# Mutating an antibody Fv against an HU family DNA-binding protein

The target is an HU family DNA-binding protein from Sphingomonadales, possibly one domain of it: MNKNDLISAVADASGLSKADATKAVEAVFDSVSAALAKGDEVRLVGFGTFSVAKRKASTGRNPRTGEPMSIKASAQPKFKAGKGLKDAVN

The starting binder is an antibody Fv: VH: EVQLVQSGAEVKKPGSSVKVSCKASGGTSILYSFSWVRQAPGQGLEWMGGIIPKFGTINYAQKFQGRVTITADESTSTAYMELSSLRSEDTAVYYCARRDPTNPAKSKGSWGQGTLVTVSS VL: NFMLTQPHSVSESPGKTVTISCTRSSGSIQDHDVYWYQQRPGSAPTTVIYRDDKRPSGVPDRFSGSIDSSSNSASLTISGLKTEDEADYYCQSREGGSRILVFGGGTKLTVL

Backbone model:
Amino acid sequence: MNKNDLISAVADASGLSKADATKAVEAVFDSVSAALAKGDEVRLVGFGTFSVAKRKASTGRNPRTGEPMSIKASAQPKFKAGKGLKDAVN
Amino acid sequence: EVQLVQSGAEVKKPGSSVKVSCKASGGTSILYSFSWVRQAPGQGLEWMGGIIPKFGTINYAQKFQGRVTITADESTSTAYMELSSLRSEDTAVYYCARRDPTNPAKSKGSWGQGTLVTVSS
Amino acid sequence: NFMLTQPHSVSESPGKTVTISCTRSSGSIQDHDVYWYQQRPGSAPTTVIYRDDKRPSGVPDRFSGSIDSSSNSASLTISGLKTEDEADYYCQSREGGSRILVFGGGTKLTVL
Repeated sequence: MNKNDLISAVADASGLSKADATKAVEAVFDSVSAALAKGDEVRLVGFGTFSVAKRKASTGRNPRTGEPMSIKASAQPKFKAGKGLKDAVN
Repeated sequence: EVQLVQSGAEVKKPGSSVKVSCKASGGTSILYSFSWVRQAPGQGLEWMGGIIPKFGTINYAQKFQGRVTITADESTSTAYMELSSLRSEDTAVYYCARRDPTNPAKSKGSWGQGTLVTVSS
Repeated sequence: NFMLTQPHSVSESPGKTVTISCTRSSGSIQDHDVYWYQQRPGSAPTTVIYRDDKRPSGVPDRFSGSIDSSSNSASLTISGLKTEDEADYYCQSREGGSRILVFGGGTKLTVL
């Protein structure tokens, strides 16, 4: 299933046109992305939680050369499934 | 592969009701939409109504509003269509059809075999 | 409330190409997905095109669907016609603002 397939499924279930379903689906993903970009969580009861795991800047070793190197700060989006979603696949 | 198996043929008198079942087998409890479609002898396909069991969403074609009741039992993966106040014009083959919103559904598993309902005066 | 109009019948020789039209009377054809169904005599329908132009698994690539917004119509095209393609064909689309589905009147394809 790709994004266009999801849009068609939303249109069918909601009665929206494909154009309006597209706007709605895109707005959902954009809103999740915007919240995560601020460092906020998106908690969807019965589905799961989107969050950001942050790694602080640090120092490590180049595994090829053994020399010290800087490890840049990074942020990783992640998702933790809730009970409802886990039950749906089992 | 999902298969749709419908209940057997029925002969009914005018003024009575009929309830046709449609059981989805070979799949898990993934919820999709079910439609009921009829075809009178020598005629085209006519959509009667549909249900999305997970959301409890039900819609009926205006022509059948007030005479048709569509239900589903998620625990048995079974959809039902009940048509009341039967007339001879209701003699038809009644099909159930299931839509899968995922990537290409297998075409053979999307329609039941049909249930002939004969309304004899 | 709308109608989908199909020609009553079409015919063509084996190996040739046929196109079956499906014209929407009101609302835009492109706003709601079009499905195409094949029904052989005595059999249940099967889906040959879903969501305007997509084929389910097992449907030959000689079946294709298209949308023409300017004529407010959908088309099913069958190339390389085979005798087993002789069937009734129905289009289907959704009423705007609802989940009510409507079938076209059907087209009988004869392969001579």

The site comprises the target's helical residues Asp5, Ser8, Ala9, Ala11 to Ser14, Lys18, Ala19 and Ala88, and loop residues Met1 and Gly15 to Ser17. It offers small nonpolar side chains, exposed backbone and a few charges.

Binder residues carry H: (heavy chain) or L: (light chain), and target residues have no prefix. Numbering is sequential along each chain. Each design is built on and compared with the incumbent, the best design so far. All structures and binding outcomes are computed rather than measured.

## Design 1: L:Arg51 to Met

L:Arg51, in CDR-L2, forms a salt bridge with Asp5 and rests against Ser8. With methionine here, the prediction is essentially no change from the incumbent, which stays.

Methionine keeps the Ser8 contact, while L:Lys54 takes over the bridge to Asp5. The charge at this position therefore seems dispensable.

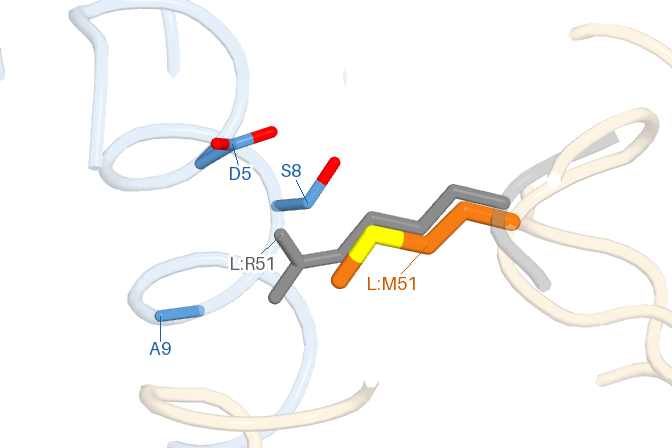
L:Arg51 to Met, with the old side chain gray, the new one orange, and target Asp5, Ser8 and Ala9 blue. Here and below, any dashes link polar atoms that lie close in one sampled model; the description keeps to bonds found in a majority of the models.

## Design 2: L:Arg94 to Ala, L:Ser98 to Lys

In CDR-L3, L:Arg94 hydrogen-bonds to the backbone of Ala11, Gly15 and Leu16 and pairs with Asp12, while L:Ser98 grazes Gly15. Predicted affinity after both mutations roughly matches the incumbent's, and neither is kept.

Alanine makes no lasting contact, and lysine only brushes Gly15. H:Arg99 picks up a salt bridge to Asp12 and the heavy chain packs more extensively, which may offset the loss.

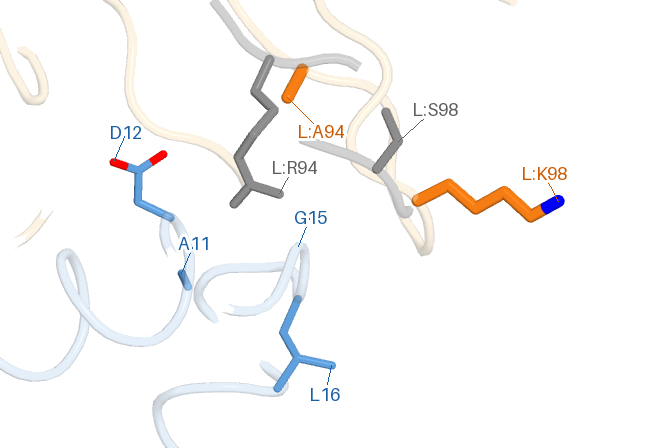
L:Arg94 to Ala and L:Ser98 to Lys, with target Ala11, Asp12, Gly15 and Leu16.

## Design 3: L:Arg51 to Tyr, L:Asp52 to Tyr

These CDR-L2 neighbours form salt bridges with Asp5 and Lys18, respectively. Following their replacement by tyrosines, the Fv is predicted to bind more weakly, and the incumbent stands.

L:Tyr51 still meets Ser8, but L:Tyr52 hardly reaches Lys18. Losing both bridges is a plausible cause, although this design cannot apportion the cost.

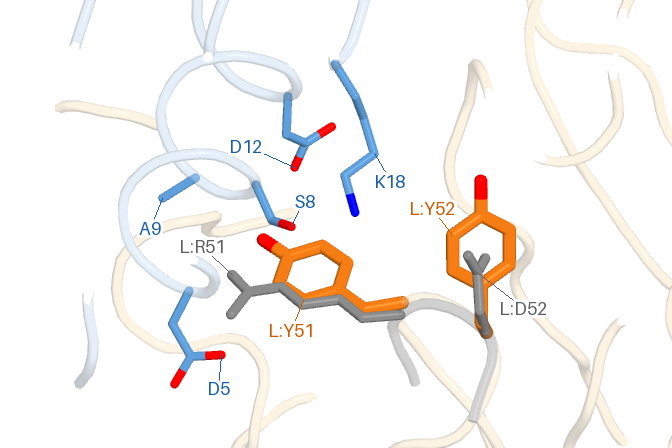
L:Arg51 to Tyr and L:Asp52 to Tyr, with target Asp5, Ser8 and Lys18.

## Design 4: H:Ile52 to Glu, L:Arg99 to Tyr

H:Ile52, in CDR-H2, sits against Ala13. L:Arg99, in CDR-L3, lies along Asp12 to Ser14 and hydrogen-bonds to the Ala13 backbone. The pair of mutations yields no clear computed change from the incumbent and is dropped.

Glutamate still touches Ala13, and tyrosine hydrogen-bonds to the backbone of Ala13 and Ser14. Each may preserve enough of the old role, or their effects may cancel.

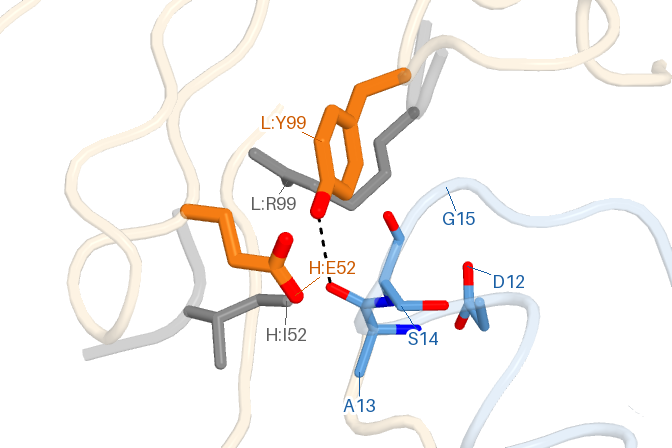
H:Ile52 to Glu and L:Arg99 to Tyr, with target Asp12 to Gly15.

## Design 5: L:Lys54 to Gln

L:Lys54, in CDR-L2, makes only glancing contact with Asp5. The glutamine variant has about the same predicted affinity as the incumbent, so lysine stays.

Glutamine has no stable target contact, and the other contacts hold, suggesting a peripheral position.

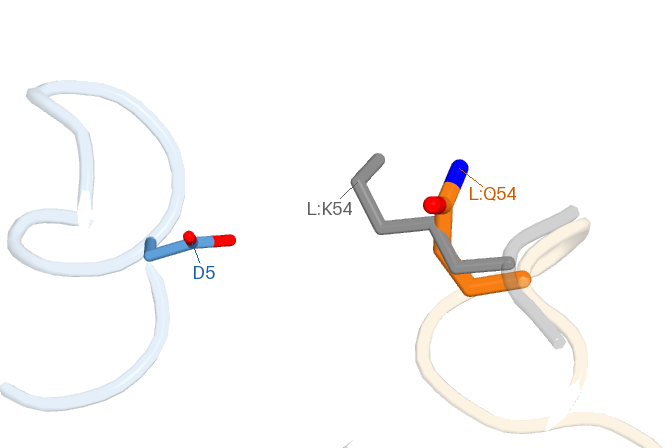
L:Lys54 to Gln, with target Asp5.

## Design 6: L:Asp33 to Gln, L:Tyr35 to Lys

In CDR-L1, L:Asp33 hydrogen-bonds to Ser8 and pairs with Lys18, though it lies near the like-charged Asp12. L:Tyr35 skims Asp12. After both mutations, binding is expected to be weaker, and neither is retained.

Glutamine reaches the Ser8 backbone and touches Lys18 without a salt bridge, while lysine finds no steady partner. Losing the Lys18 charge pair may outweigh the relief from repulsion, but the lysine could also contribute.

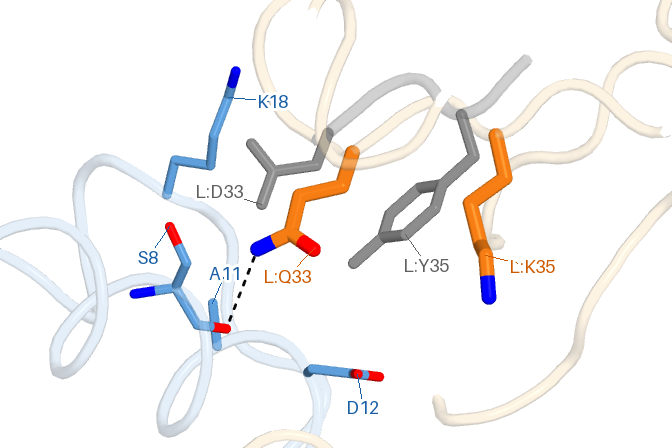
L:Asp33 to Gln and L:Tyr35 to Lys, with target Ser8, Asp12 and Lys18.

## Design 7: H:Thr102 to Trp, L:Lys54 to Trp

H:Thr102, in CDR-H3, leans on Met1, and L:Lys54 just reaches Asp5. The double tryptophan design is a predicted regression from the incumbent and is set aside.

H:Trp102 contacts Met1 and Ala9, whereas L:Trp54 does not settle on the target. Polar links to Asp5, Ser8 and Ala13 disappear elsewhere, perhaps because the added bulk shifts the Fv.

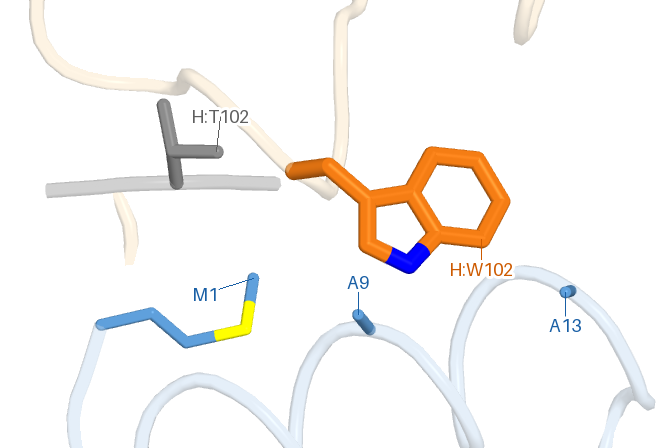
H:Thr102 to Trp, with target Met1, Ala9 and Ala13.

## Design 8: L:Gly97 to Ser

L:Gly97, in CDR-L3, lightly touches Gly15. With serine, modelled affinity is about level with the incumbent's, and glycine remains.

Serine touches Gly15 just as lightly. The heavy chain gains contacts while the light chain loses some, possibly an even trade.

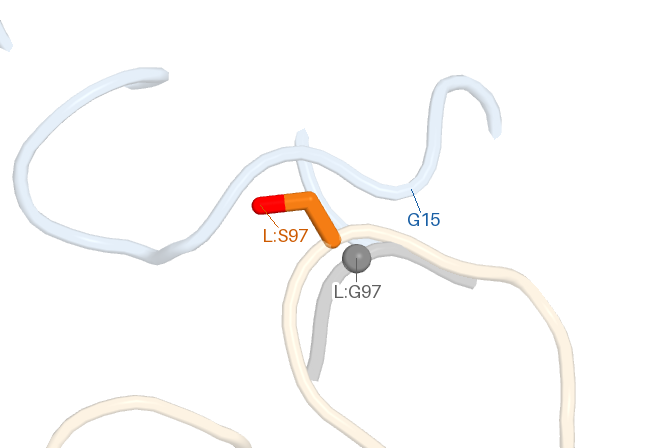
L:Gly97 to Ser, with target Gly15.

## Design 9: H:Phe55 to Leu, H:Asn103 to Asp

Neither H:Phe55, in CDR-H2, nor H:Asn103, in CDR-H3, consistently touches the target. Following both mutations, the Fv is predicted to bind more strongly, and it becomes the incumbent.

Leucine grazes Ala13, aspartate makes no lasting contact, and light-chain hydrogen bonds to Ser8 and Ala13 are lost. These contacts do not explain the gain, and neither mutation can be credited alone.

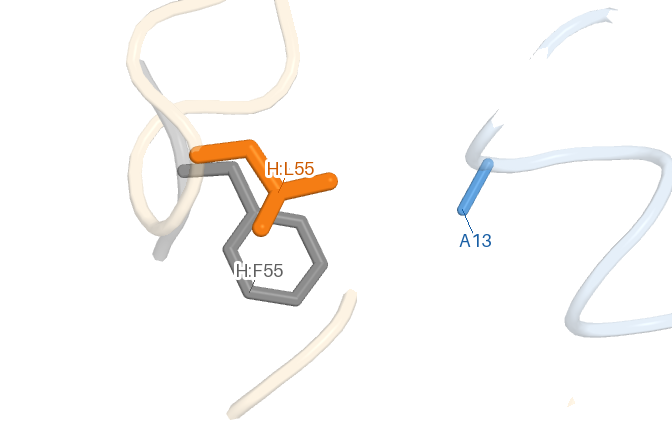
H:Phe55 to Leu, with target Ala13.

## Design 10: H:Thr102 to Phe

H:Thr102 still rests on Met1 in the new incumbent. Phenylalanine here is a computed regression, so threonine stays.

The ring reaches both Met1 and Ala9, as tryptophan does in design 7. Broader contact need not mean a better fit: a large aromatic group may crowd this spot.

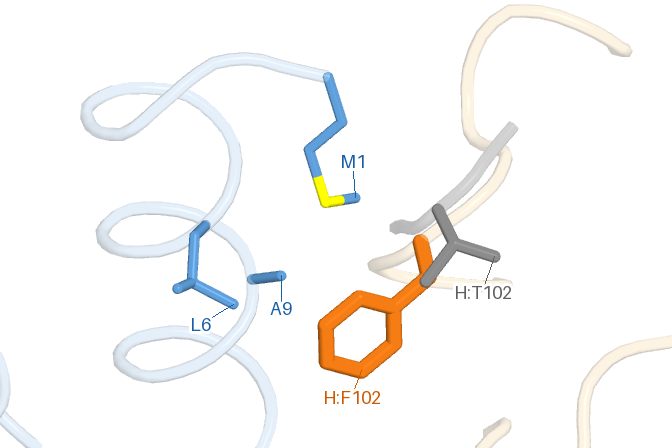
H:Thr102 to Phe, with target Met1, Leu6 and Ala9.

## Design 11: H:Pro101 to Leu

H:Pro101, in CDR-H3, lies against Ala9. The leucine variant has increased predicted affinity and takes over as incumbent.

Leucine packs against Asp12 and Ala13 instead, and L:Asp33 regains its hydrogen bond to Ser8. The longer nonpolar side chain probably covers the helix better, and removing the proline ring may also let the loop adjust.

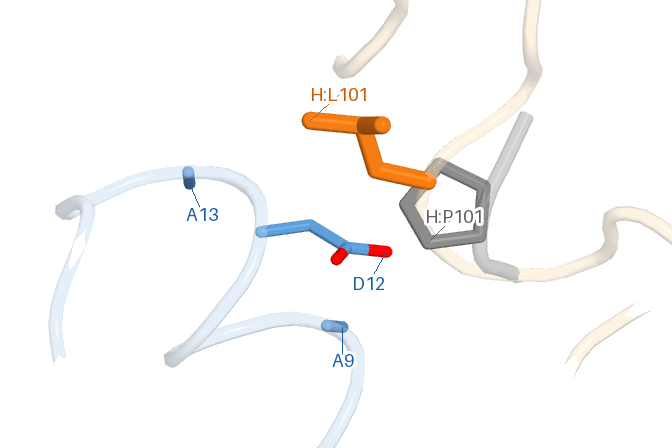
H:Pro101 to Leu, with target Ala9, Asp12 and Ala13.

## Design 12: H:Ile52 to Leu

H:Ile52 contacts Ala13, and leucine moves its branch point one carbon outward. After this mutation, binding is expected to be stronger, and the design is the new incumbent.

Leucine still contacts Ala13. H:Arg99 and L:Arg99 now form salt bridges with Asp12, replacing one from L:Arg51, and L:Arg99 also hydrogen-bonds to the Asp12 backbone while releasing that of Ser14. The altered shape may seat the helix better against these arginines.

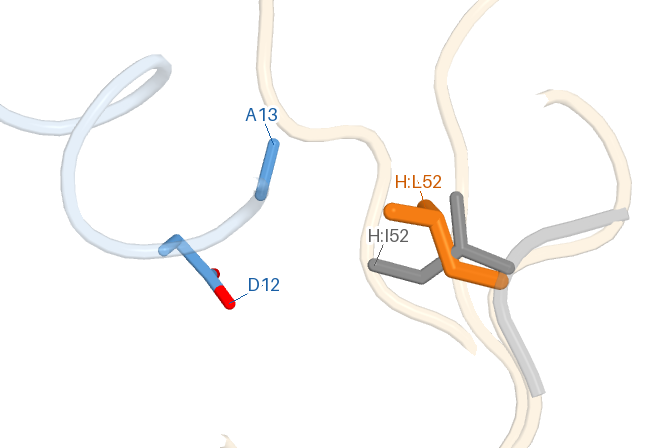
H:Ile52 to Leu, with target Asp12 and Ala13.

## Design 13: L:Arg51 to Gly

In this incumbent, L:Arg51 rests against Ser8 without a salt bridge. Mutation to glycine is a predicted step back and is not carried forward.

The Ser8 contact vanishes with the side chain. Since methionine is tolerated in design 1, the cost probably reflects lost packing or a looser loop more than lost charge.

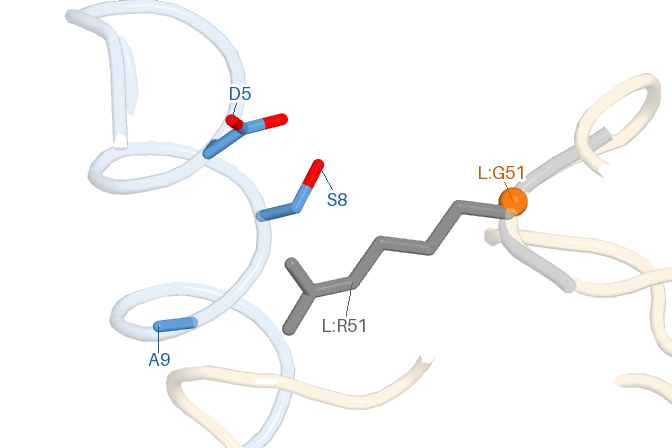
L:Arg51 to Gly, with target Asp5, Ser8 and Ala9.

## Design 14: L:Asp52 to Gln, L:Arg99 to Trp

L:Asp52 pairs with Lys18, while L:Arg99 engages both the charge and the backbone of Asp12. With both mutated, computed affinity decreases relative to the incumbent, which stays.

Glutamine only brushes Lys18. Tryptophan keeps the backbone hydrogen bond but cannot form a salt bridge, and H:Arg99 loses its bridge too. Although L:Arg51 now pairs with Asp12, the net loss of charge pairing is a likely cause.

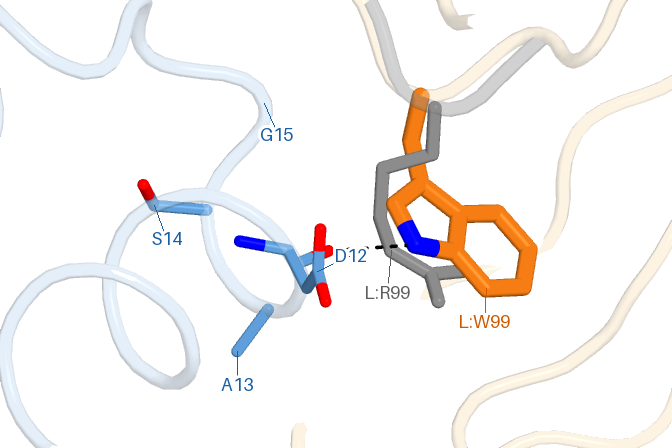
L:Arg99 to Trp, with target Asp12 to Gly15.

## Design 15: H:Leu55 to Ile

H:Leu55 makes marginal contact with Ala13. Isoleucine brings essentially no predicted change from the incumbent, so leucine is retained.

The contact remains marginal, which may be why branching matters little here.

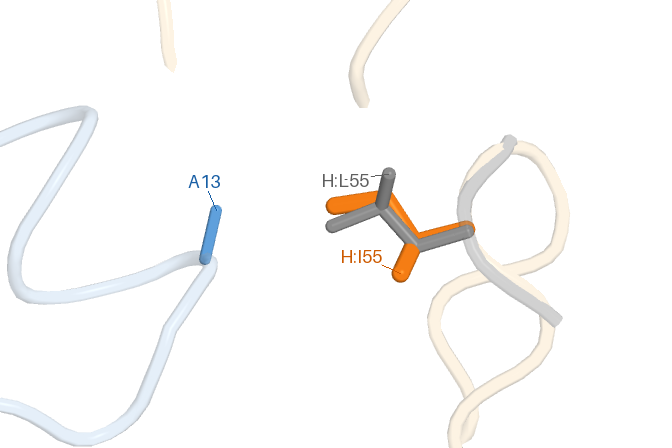
H:Leu55 to Ile, with target Ala13.

## Design 16: L:Arg51 to Tyr

L:Arg51, lying against Ser8, becomes tyrosine, this time with L:Asp52 intact. The variant's predicted affinity falls below the incumbent's, and arginine stays.

Tyrosine also lies against Ser8, so the contacts alone do not explain the drop. Taken with methionine and glycine, the result suggests that a long, flexible side chain fits better than a rigid ring or none.

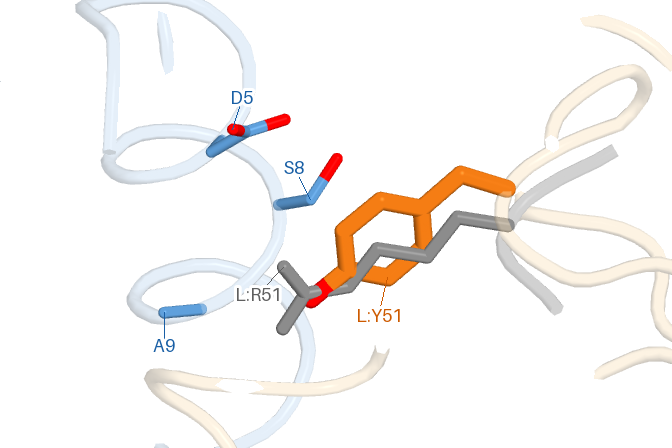
L:Arg51 to Tyr, with target Asp5, Ser8 and Ala9.

## The resulting Fv

Design 12 is the best overall: VH: EVQLVQSGAEVKKPGSSVKVSCKASGGTSILYSFSWVRQAPGQGLEWMGGILPKLGTINYAQKFQGRVTITADESTSTAYMELSSLRSEDTAVYYCARRDLTDPAKSKGSWGQGTLVTVSS VL: NFMLTQPHSVSESPGKTVTISCTRSSGSIQDHDVYWYQQRPGSAPTTVIYRDDKRPSGVPDRFSGSIDSSSNSASLTISGLKTEDEADYYCQSREGGSRILVFGGGTKLTVL

It carries H:Ile52 to Leu, H:Phe55 to Leu, H:Pro101 to Leu and H:Asn103 to Asp, with the light chain unchanged. Its predicted binding is far better than that of the start, and confidence in the modelled interface is moderate.

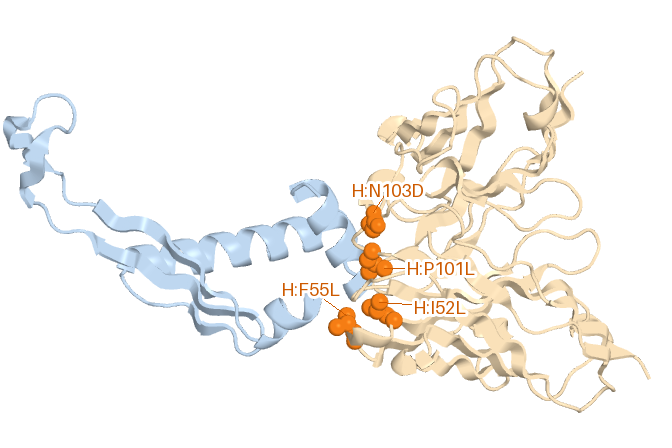
The whole final complex, with the target pale blue, the binder pale orange, and side chains that differ from the start as orange spheres.

## What this target wants from a binder

The predictions favor aliphatic packing around Ala13, with leucine at H:52 and H:101, each supported by a single mutation. Leucine and isoleucine serve about equally at H:55, though the benefit of H:Leu55 cannot be separated from that of H:Asp103.

Around this patch, they favor complementary charges: L:Asp33 and L:Asp52 for Lys18, and H:Arg99 and L:Arg99 for Asp12. That evidence is less direct, resting on contacts and paired mutations. L:Asp31, L:Arg94 and L:Ser98 hydrogen-bond to the target backbone, although L:Arg94 is replaceable in the one paired design that tests it.

At L:51, a long, flexible side chain against Ser8 is preferred, with arginine and methionine comparable in the starting background. The predictions argue against glycine or tyrosine there, against large aromatics in place of H:Thr102 beside Met1, and against removing the acidic partners of Lys18.